Engineer: Which surface does the binder cover? The target is a HIT domain-containing protein from Cyanobacteriota, possibly just one domain of it.

Target: MAFIGGNESVLVSGCLACNVLAGKVKAPGGTIYEDDYWIVEHSLVPVLLSGYLIIKLKRHCENLADLTPQEAIALGPIIRKTCLALSRVMKPAKIHVCSWGEQVQHIHFHVIPRAWDMPVGNLQLLIYLRFKKLANQLSFGKWISAEAAAAVAAKVRHEIEHL

Starting binder: MSKRERELFLEALDEMIEYFDNNSDDDDDDDDPADLKHFLKSLKHIVENGDDDIVDSILKIFFKAFS

Predicted structure:
Amino acid sequence: MAFIGGNESVLVSGCLACNVLAGKVKAPGGTIYEDDYWIVEHSLVPVLLSGYLIIKLKRHCENLADLTPQEAIALGPIIRKTCLALSRVMKPAKIHVCSWGEQVQHIHFHVIPRAWDMPVGNLQLLIYLRFKKLANQLSFGKWISAEAAAAVAAKVRHEIEHL
Amino acid sequence: MSKRERELFLEALDEMIEYFDNNSDDDDDDDDPADLKHFLKSLKHIVENGDDDIVDSILKIFFKAFS
């Protein structure tokens, strides 16, 4: 069962985020950074975009309104550290941090590095990423290898360690 | 966007939709294979009925992603 550090949270079977926390699904390059409440990892295989990171709550909780004060206080620093490190590694034009959670309801944030040659505009970027996923699934494009994503994860980890 | 380019894009969308219709009963661990199908159907509607500037923007994004 759960090995989640710092508390005795029950992992929920059928939650992808809990399965990753339990080690049943492995993110490329493993843990990039964690504190008592949050963990940073690369997005899972098949990898759509290098440096597409996930910040996820270590406790299974589905609504941001239900964050404890301690979890909420810890959120700002981990977002800042993640974005600083990612900026140094990827040098993106902009980093988007988004919380949606309709499919995987476990609280998590998407950290999306928009490269200089990618569409500007939130909607255009999201449509582009959907088309890219579609192209890759239909074999018109190539997924990013797990090895390449792991290399990015390792670089981000190094940058966070030297903040 | 030319009438021919719009027609070709609609044909491609139809083929993609048909692909997911033929494969839609999977136990997919991906967040939503049906989400891509719904995305494609919504997109087809927009391309069929949308202003040229909207369709041109969508087509530009499509070719950028598929290149």
């Amino acid at each position: 069962m759960a090995f989640i550090g710092g508390n005795e949270s029950v992992l929920v079977s059928g939650c992808l985020a809990c399965n990753v926390l339990a080690g049943k699904v492995k993110a490329p390059g493993g843990t990039i950074y964690e504190d008592d409440y949050w963990i940073v990892e690369h997005s899972l295989v098949p990898v759509l975009l290098s440096g597409y990171l996930i910040i996820k709550l270590k406790r299974h909780c589905e609504n941001l309104a239900d964050l404890t004060p301690q979890e909420a206080i810890a959120l700002g620093p981990i977002i800042r550290k993640t974005c600083l490190a990612l900026s140094r590694v990827m040098k993106p034009a902009k980093i988007h941090v988004c919380s949606w959670g309709e499919q995987v309801q476990h609280i998590h944030f998407h950290v999306i590095p928009r490269a200089w040659d990618m569409p500007v505009g939130n909607l255009q970027l999201l449509i582009y990423l959907r088309f890219k996923k579609l192209a890759n699934q239909l074999s018109f494009g190539k997924w990013i290898s797990a090895e390449a994503a792991a290399a990015v994860a390792a670089k981000v980890r190094h940058e966070i360690e030297h903040l | 966007m030319s009438k021919r380019e719009r027609e070709l894009f609609l044909e491609a969308l139809d083929e993609m939709i048909e692909y997911f219709d033929n494969n839609s009963d999977d136990d997919d661990d991906d967040d939503d294979p049906a989400d891509l199908k719904h995305f494609l159907k919504s997109l087809k509607h927009i391309v069929e009925n949308g202003d040229d500037d909207i369709v041109d923007s969508i087509l530009k994004i499509f070719f950028k992603a598929f290149s």

Analyst: Its three helices cover a helical stretch near the target's C-terminus, plus neighboring loops. Every structure and outcome here is a computed prediction, with no laboratory measurement behind it.

Engineer: The first trial edits binder Asp31 to Ser. This aspartate, in helix 2, only grazes target Gln103.

Analyst: Computed binding holds level. Serine makes no lasting contact, so the aspartate probably contributes little. The starting binder remains the working design.

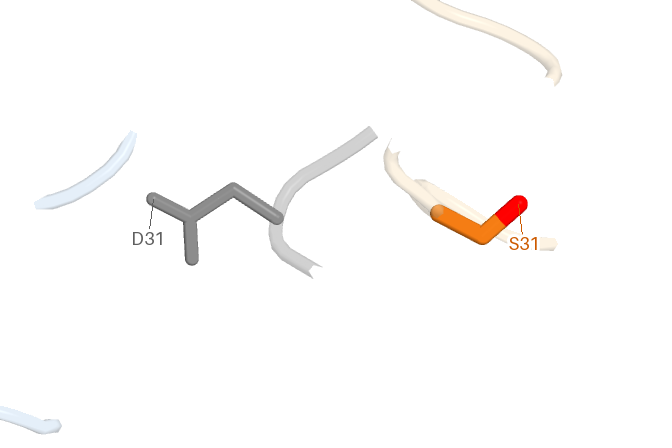
Asp31 to Ser, with the old side chain gray and the new orange; target residues, blue in these close-ups, are too distant to appear. Dashes in these pictures mark polar contacts in a single prediction; the text goes by what most predictions agree on, which may be fewer bonds.

Engineer: What about Phe62 to Asp, in helix 3, where the ring rests on target Phe131?

Analyst: Computed binding goes down sharply, and no reliable pose emerges. Burying a charge against an aromatic ring is probably too costly. Phe62 stays.

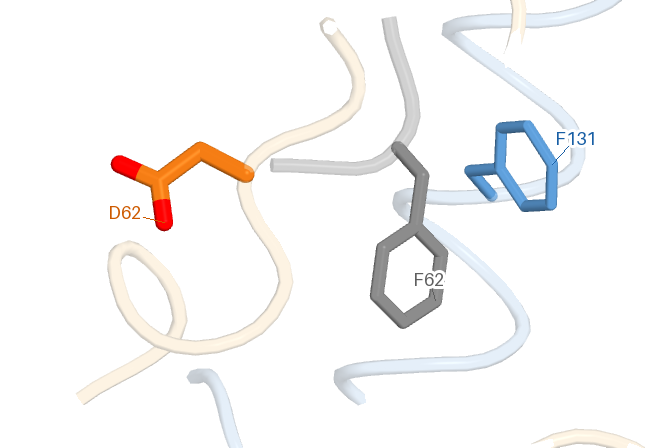
Phe62 to Asp, overlaid on the earlier pose beside target Phe131.

Engineer: Next is Ala65 to Asn. This helix 3 alanine sits against target Tyr128, Phe131 and Lys132, and its backbone hydrogen-bonds to that lysine.

Analyst: Computed binding goes far down, leaving the binder's placement uncertain. The space likely suits a methyl group better than a larger, polar amide. We keep alanine.

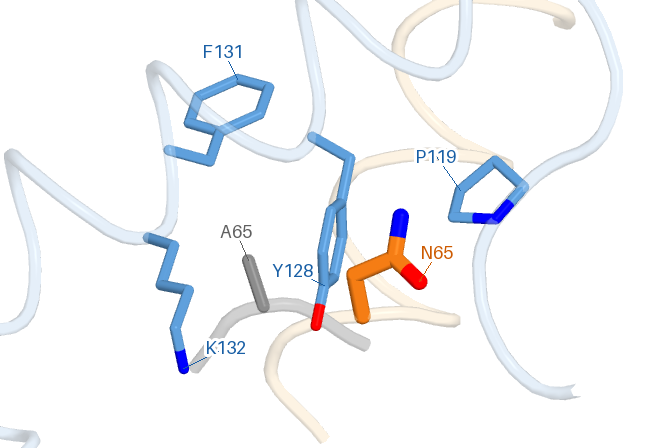
Ala65 to Asn, with target Pro119, Tyr128, Phe131 and Lys132.

Engineer: And Phe66 to Ser? Its neighbor's methyl aside, this ring covers target Phe131, Leu134, Ala135 and Phe140.

Analyst: Again computed binding goes down steeply, without a dependable pose. Serine is presumably too small and polar to cover that hydrophobic patch, so the edit is dropped.

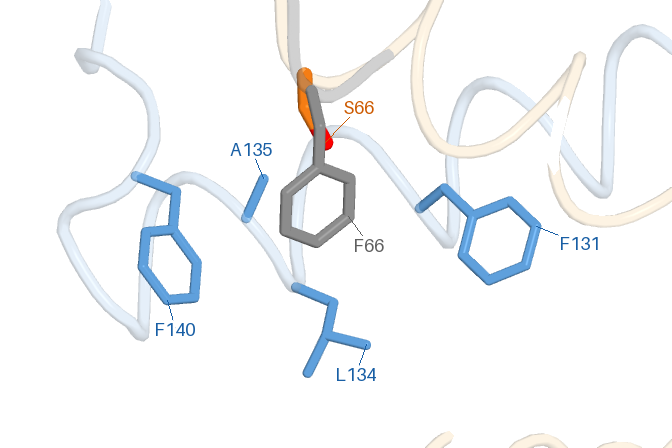
Phe66 to Ser, with target Phe131, Leu134, Ala135 and Phe140.

Engineer: Suppose Phe62, on target Phe131, goes to Trp.

Analyst: Computed binding is essentially unchanged. Tryptophan keeps that contact and reaches target Leu134 too. Given the aspartate result, the position seems to want a hydrophobic group, though extra size earns nothing. Phenylalanine remains.

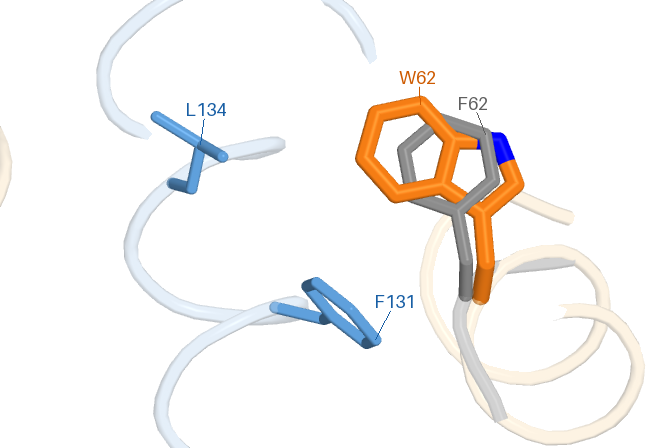
Phe62 to Trp, with target Phe131 and Leu134.

Engineer: One trial pairs Tyr19 to Glu with Phe39 to Val. The tyrosine, in helix 1, touches target Leu138; the phenylalanine, in helix 2, meets target Ile127, Arg130 and Phe131.

Analyst: Computed binding goes down heavily, and the model cannot settle on a pose. Losing two rings probably strips away packing, but their shares can't be separated. Neither edit is kept.

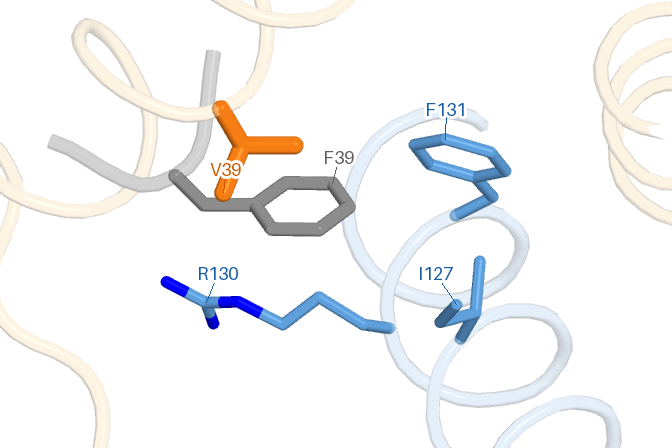
Phe39 to Val, with target Ile127, Arg130 and Phe131.

Engineer: How about Leu43 to Ile, in helix 2? The leucine leans on target Phe131.

Analyst: Computed binding goes up by a large margin, making this the working design. Isoleucine still touches Phe131, while binder Ile61 loses that residue and binder Lys64 loses target Met118. Branching nearer the backbone may improve the fit, but the contacts don't explain the gain.

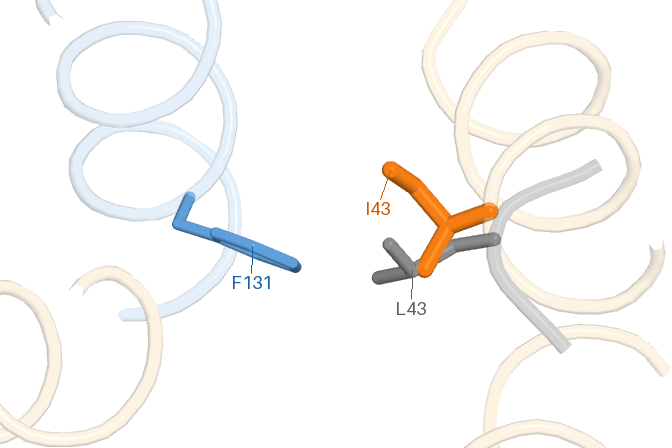
Leu43 to Ile, with target Phe131.

Engineer: Then Asn22 to Arg, at a helix 1 position with no regular target contact?

Analyst: Computed binding stays about the same. Arginine finds no partner on the target either, which probably explains it. Asn22 stays.

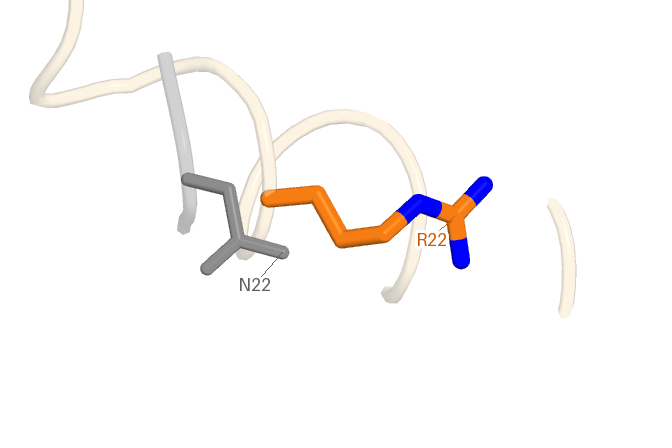
Asn22 to Arg, with no target residue near enough to draw.

Engineer: Take Phe39 to Asp alone, replacing the ring on target Ile127, Arg130 and Phe131.

Analyst: Computed binding goes down a long way. Aspartate forms a salt bridge with Arg130, and binder Leu36 and Ile61 pick up target Arg130 and Phe131 respectively. An ion pair apparently cannot replace the ring's broad packing, so we retain Phe39.

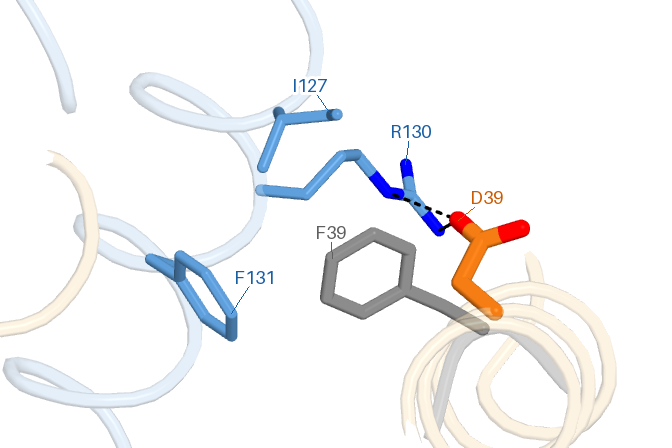
Phe39 to Asp, with target Ile127, Arg130 and Phe131.

Engineer: What of Leu36 to Phe with Ile61 to Val? Leu36, in helix 2, touches target Lys133; Ile61, in helix 3, touches target Gln124, Ile127 and Tyr128.

Analyst: There is no real change in computed binding. Valine keeps the same partners and Phe36 adds target Arg130 and Leu134, while binder Met16 loses Leu134. Gains and losses may cancel. Neither edit carries forward.

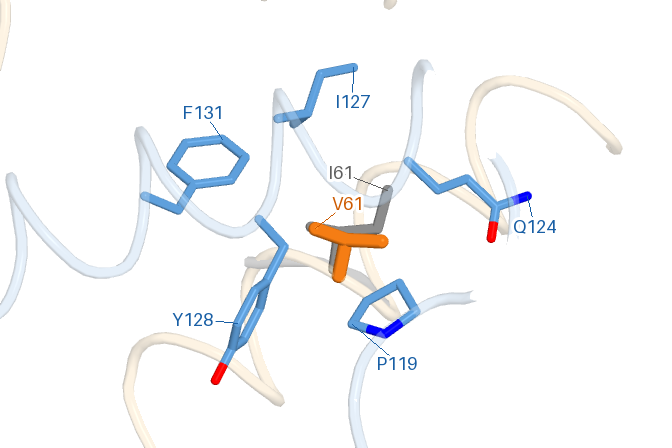
Ile61 to Val, with target Pro119, Gln124, Ile127, Tyr128 and Phe131.

Engineer: Now Tyr19 to Leu, at the contact with target Leu138.

Analyst: Computed binding goes down markedly. The binder adopts a different pose, with Leu19 against target Leu126. Hydrophobicity alone seems insufficient here; tyrosine's reach or polar tip may matter. The edit is set aside.

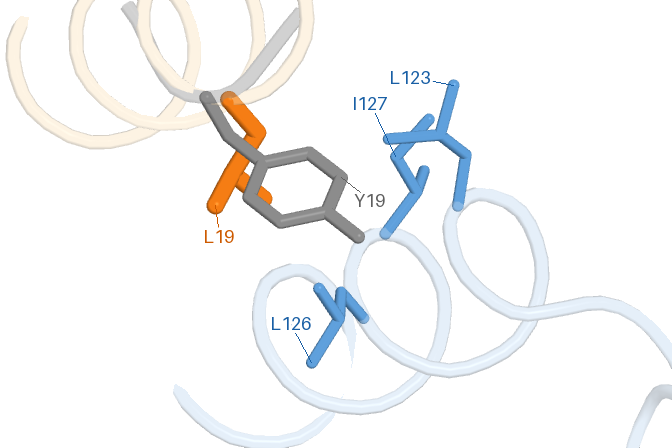
Tyr19 to Leu, with the old binder overlaid on the new pose near target Leu123, Leu126 and Ile127.

Engineer: And Ala65 to Leu, among target Tyr128, Phe131 and Lys132?

Analyst: Computed binding goes down. Leucine keeps those partners, but the pose shifts: binder Phe9 and Ile61 gain target Phe131, while Ile61 loses target Ile127 and binder Lys64 loses target Pro119 and Tyr128. Together with asparagine, this suggests a size limit. Alanine stays.

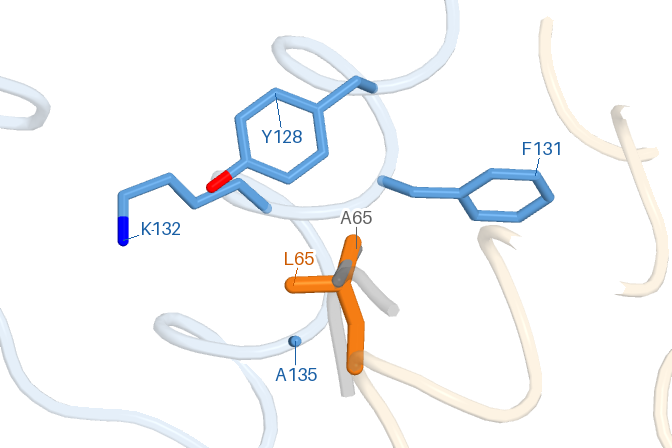
Ala65 to Leu, with target Tyr128, Phe131, Lys132 and Ala135.

Engineer: What does Phe20 to Leu do? That helix 1 ring lies against target Leu134.

Analyst: Computed binding goes up, and the edit joins the working design. Leucine only brushes target Leu134 and Gln137, but binder Leu36 gains target Arg130 and binder Phe66 gains target Leu138. A smaller side chain may let its neighbors settle closer.

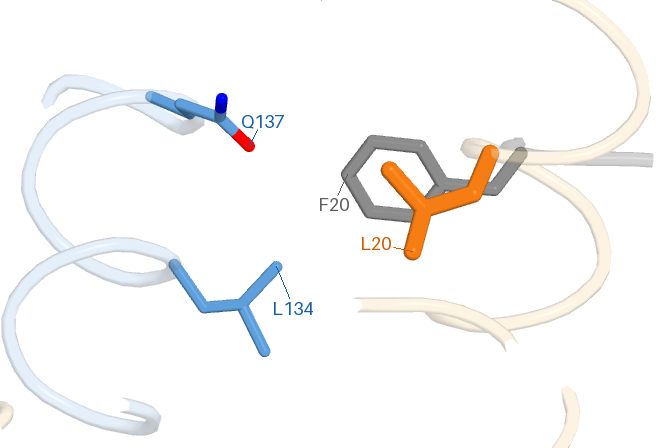
Phe20 to Leu, with target Leu134 and Gln137.

Engineer: Consider Tyr19 to Arg with Pro33 to Ile. The tyrosine contacts target Leu138, and the proline, in helix 2, skims target Trp100 and Gln103.

Analyst: Up goes computed binding, and both edits are adopted. Arg19 hydrogen-bonds to the Leu138 backbone and lies against target Phe140, while Ile33 meets target Gln137. Binder Leu20 gains Leu138, and binder Asp35 forms a salt bridge with target Arg130. The two contacts gained in the previous trial vanish, as does a backbone hydrogen bond from binder Ala34 to Arg130. Arginine's reach and hydrogen-bonding tip may supply what leucine lacks, but neither edit can be credited alone.

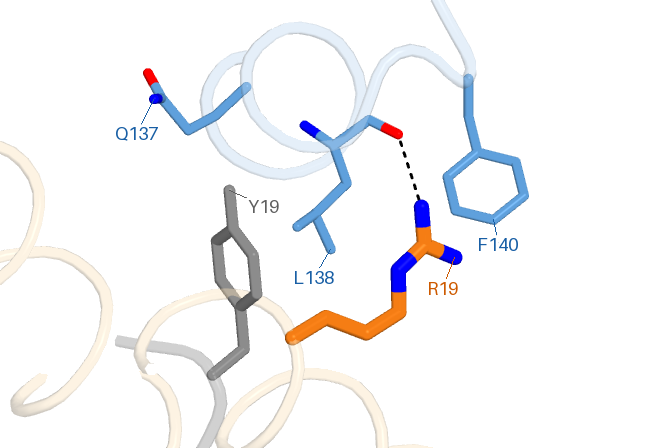
Tyr19 to Arg, with target Gln137, Leu138 and Phe140.

Engineer: How does Met16 to Val fare? This helix 1 methionine spans target Leu134 and Leu138.

Analyst: Computed binding goes down. Valine touches both leucines and binder Ile61 regains target Phe131, but Arg19 loses its hydrogen bond to Leu138. The short, branched side chain may seat helix 1 less well. Met16 stays.

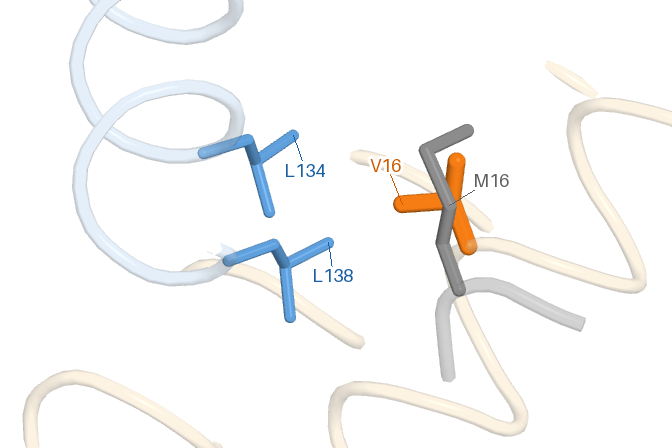
Met16 to Val, with target Leu134 and Leu138.

Engineer: What if Met16 to Val, at those same leucines, comes with Glu48 to Lys, a helix 2 position without lasting target contact?

Analyst: Against the working design, computed binding again goes down. Lys48 stays clear of the target, and the contacts change as with valine alone, making valine the likely cause. Neither is kept.

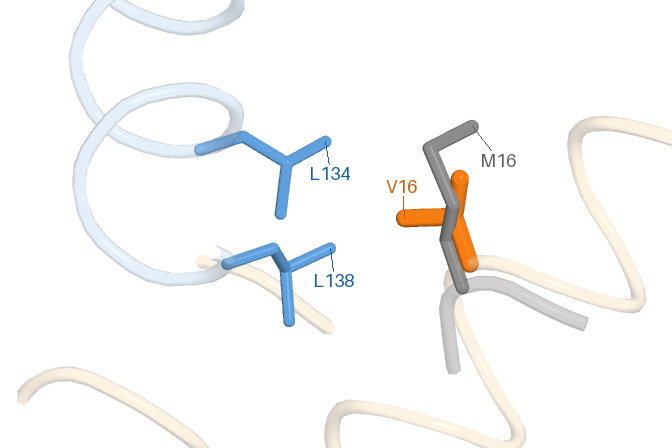
Met16 to Val in the Lys48 variant, with target Leu134 and Leu138.

Engineer: And Met16 to Val with Ser24 to Leu? The methionine covers the two target leucines, while this loop serine has no steady target partner.

Analyst: Computed binding goes down here too, and both are discarded. Leu24 finds no partner, and Val16 holds only Leu134. Ile61 again gains Phe131 and the Arg19 hydrogen bond is again lost, which points to valine.

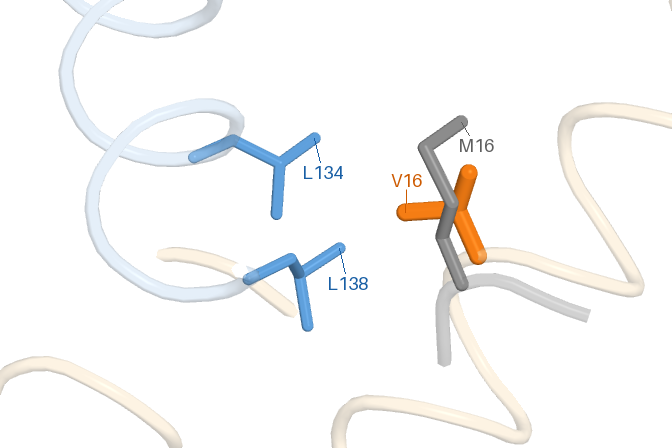
Met16 to Val in the Leu24 variant, with target Leu134 and Leu138.

Engineer: Which design comes out best overall?

Analyst: The one carrying Leu43 to Ile, Phe20 to Leu, Tyr19 to Arg and Pro33 to Ile. Its computed binding is far above the start's, and its interface is predicted with confidence.

Final binder: MSKRERELFLEALDEMIERLDNNSDDDDDDDDIADLKHFLKSIKHIVENGDDDIVDSILKIFFKAFS

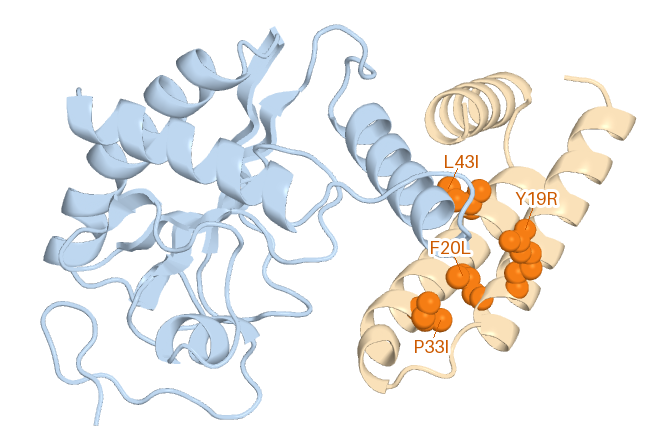
The final complex, with the target pale blue, the binder pale orange and the changed side chains as orange spheres.

Engineer: So what does this target want from a binder?

Analyst: The predictions favor hydrophobic cover over target Phe131, Leu134 and Leu138. On the binder, that means aromatic rings at 39, 62 and 66, isoleucine at 43, a small alanine at 65, methionine over valine at 16, and leucine over phenylalanine at 20. At the edge they favor Arg19, reaching the target backbone, together with Ile33, and binder Asp32 and Asp35 pair with target Lys133 and Arg130. They disfavor charged or small polar replacements for those three rings, even when a salt bridge forms, as well as added bulk at 65 and leucine at 19. Edits away from the contact surface show no predicted benefit.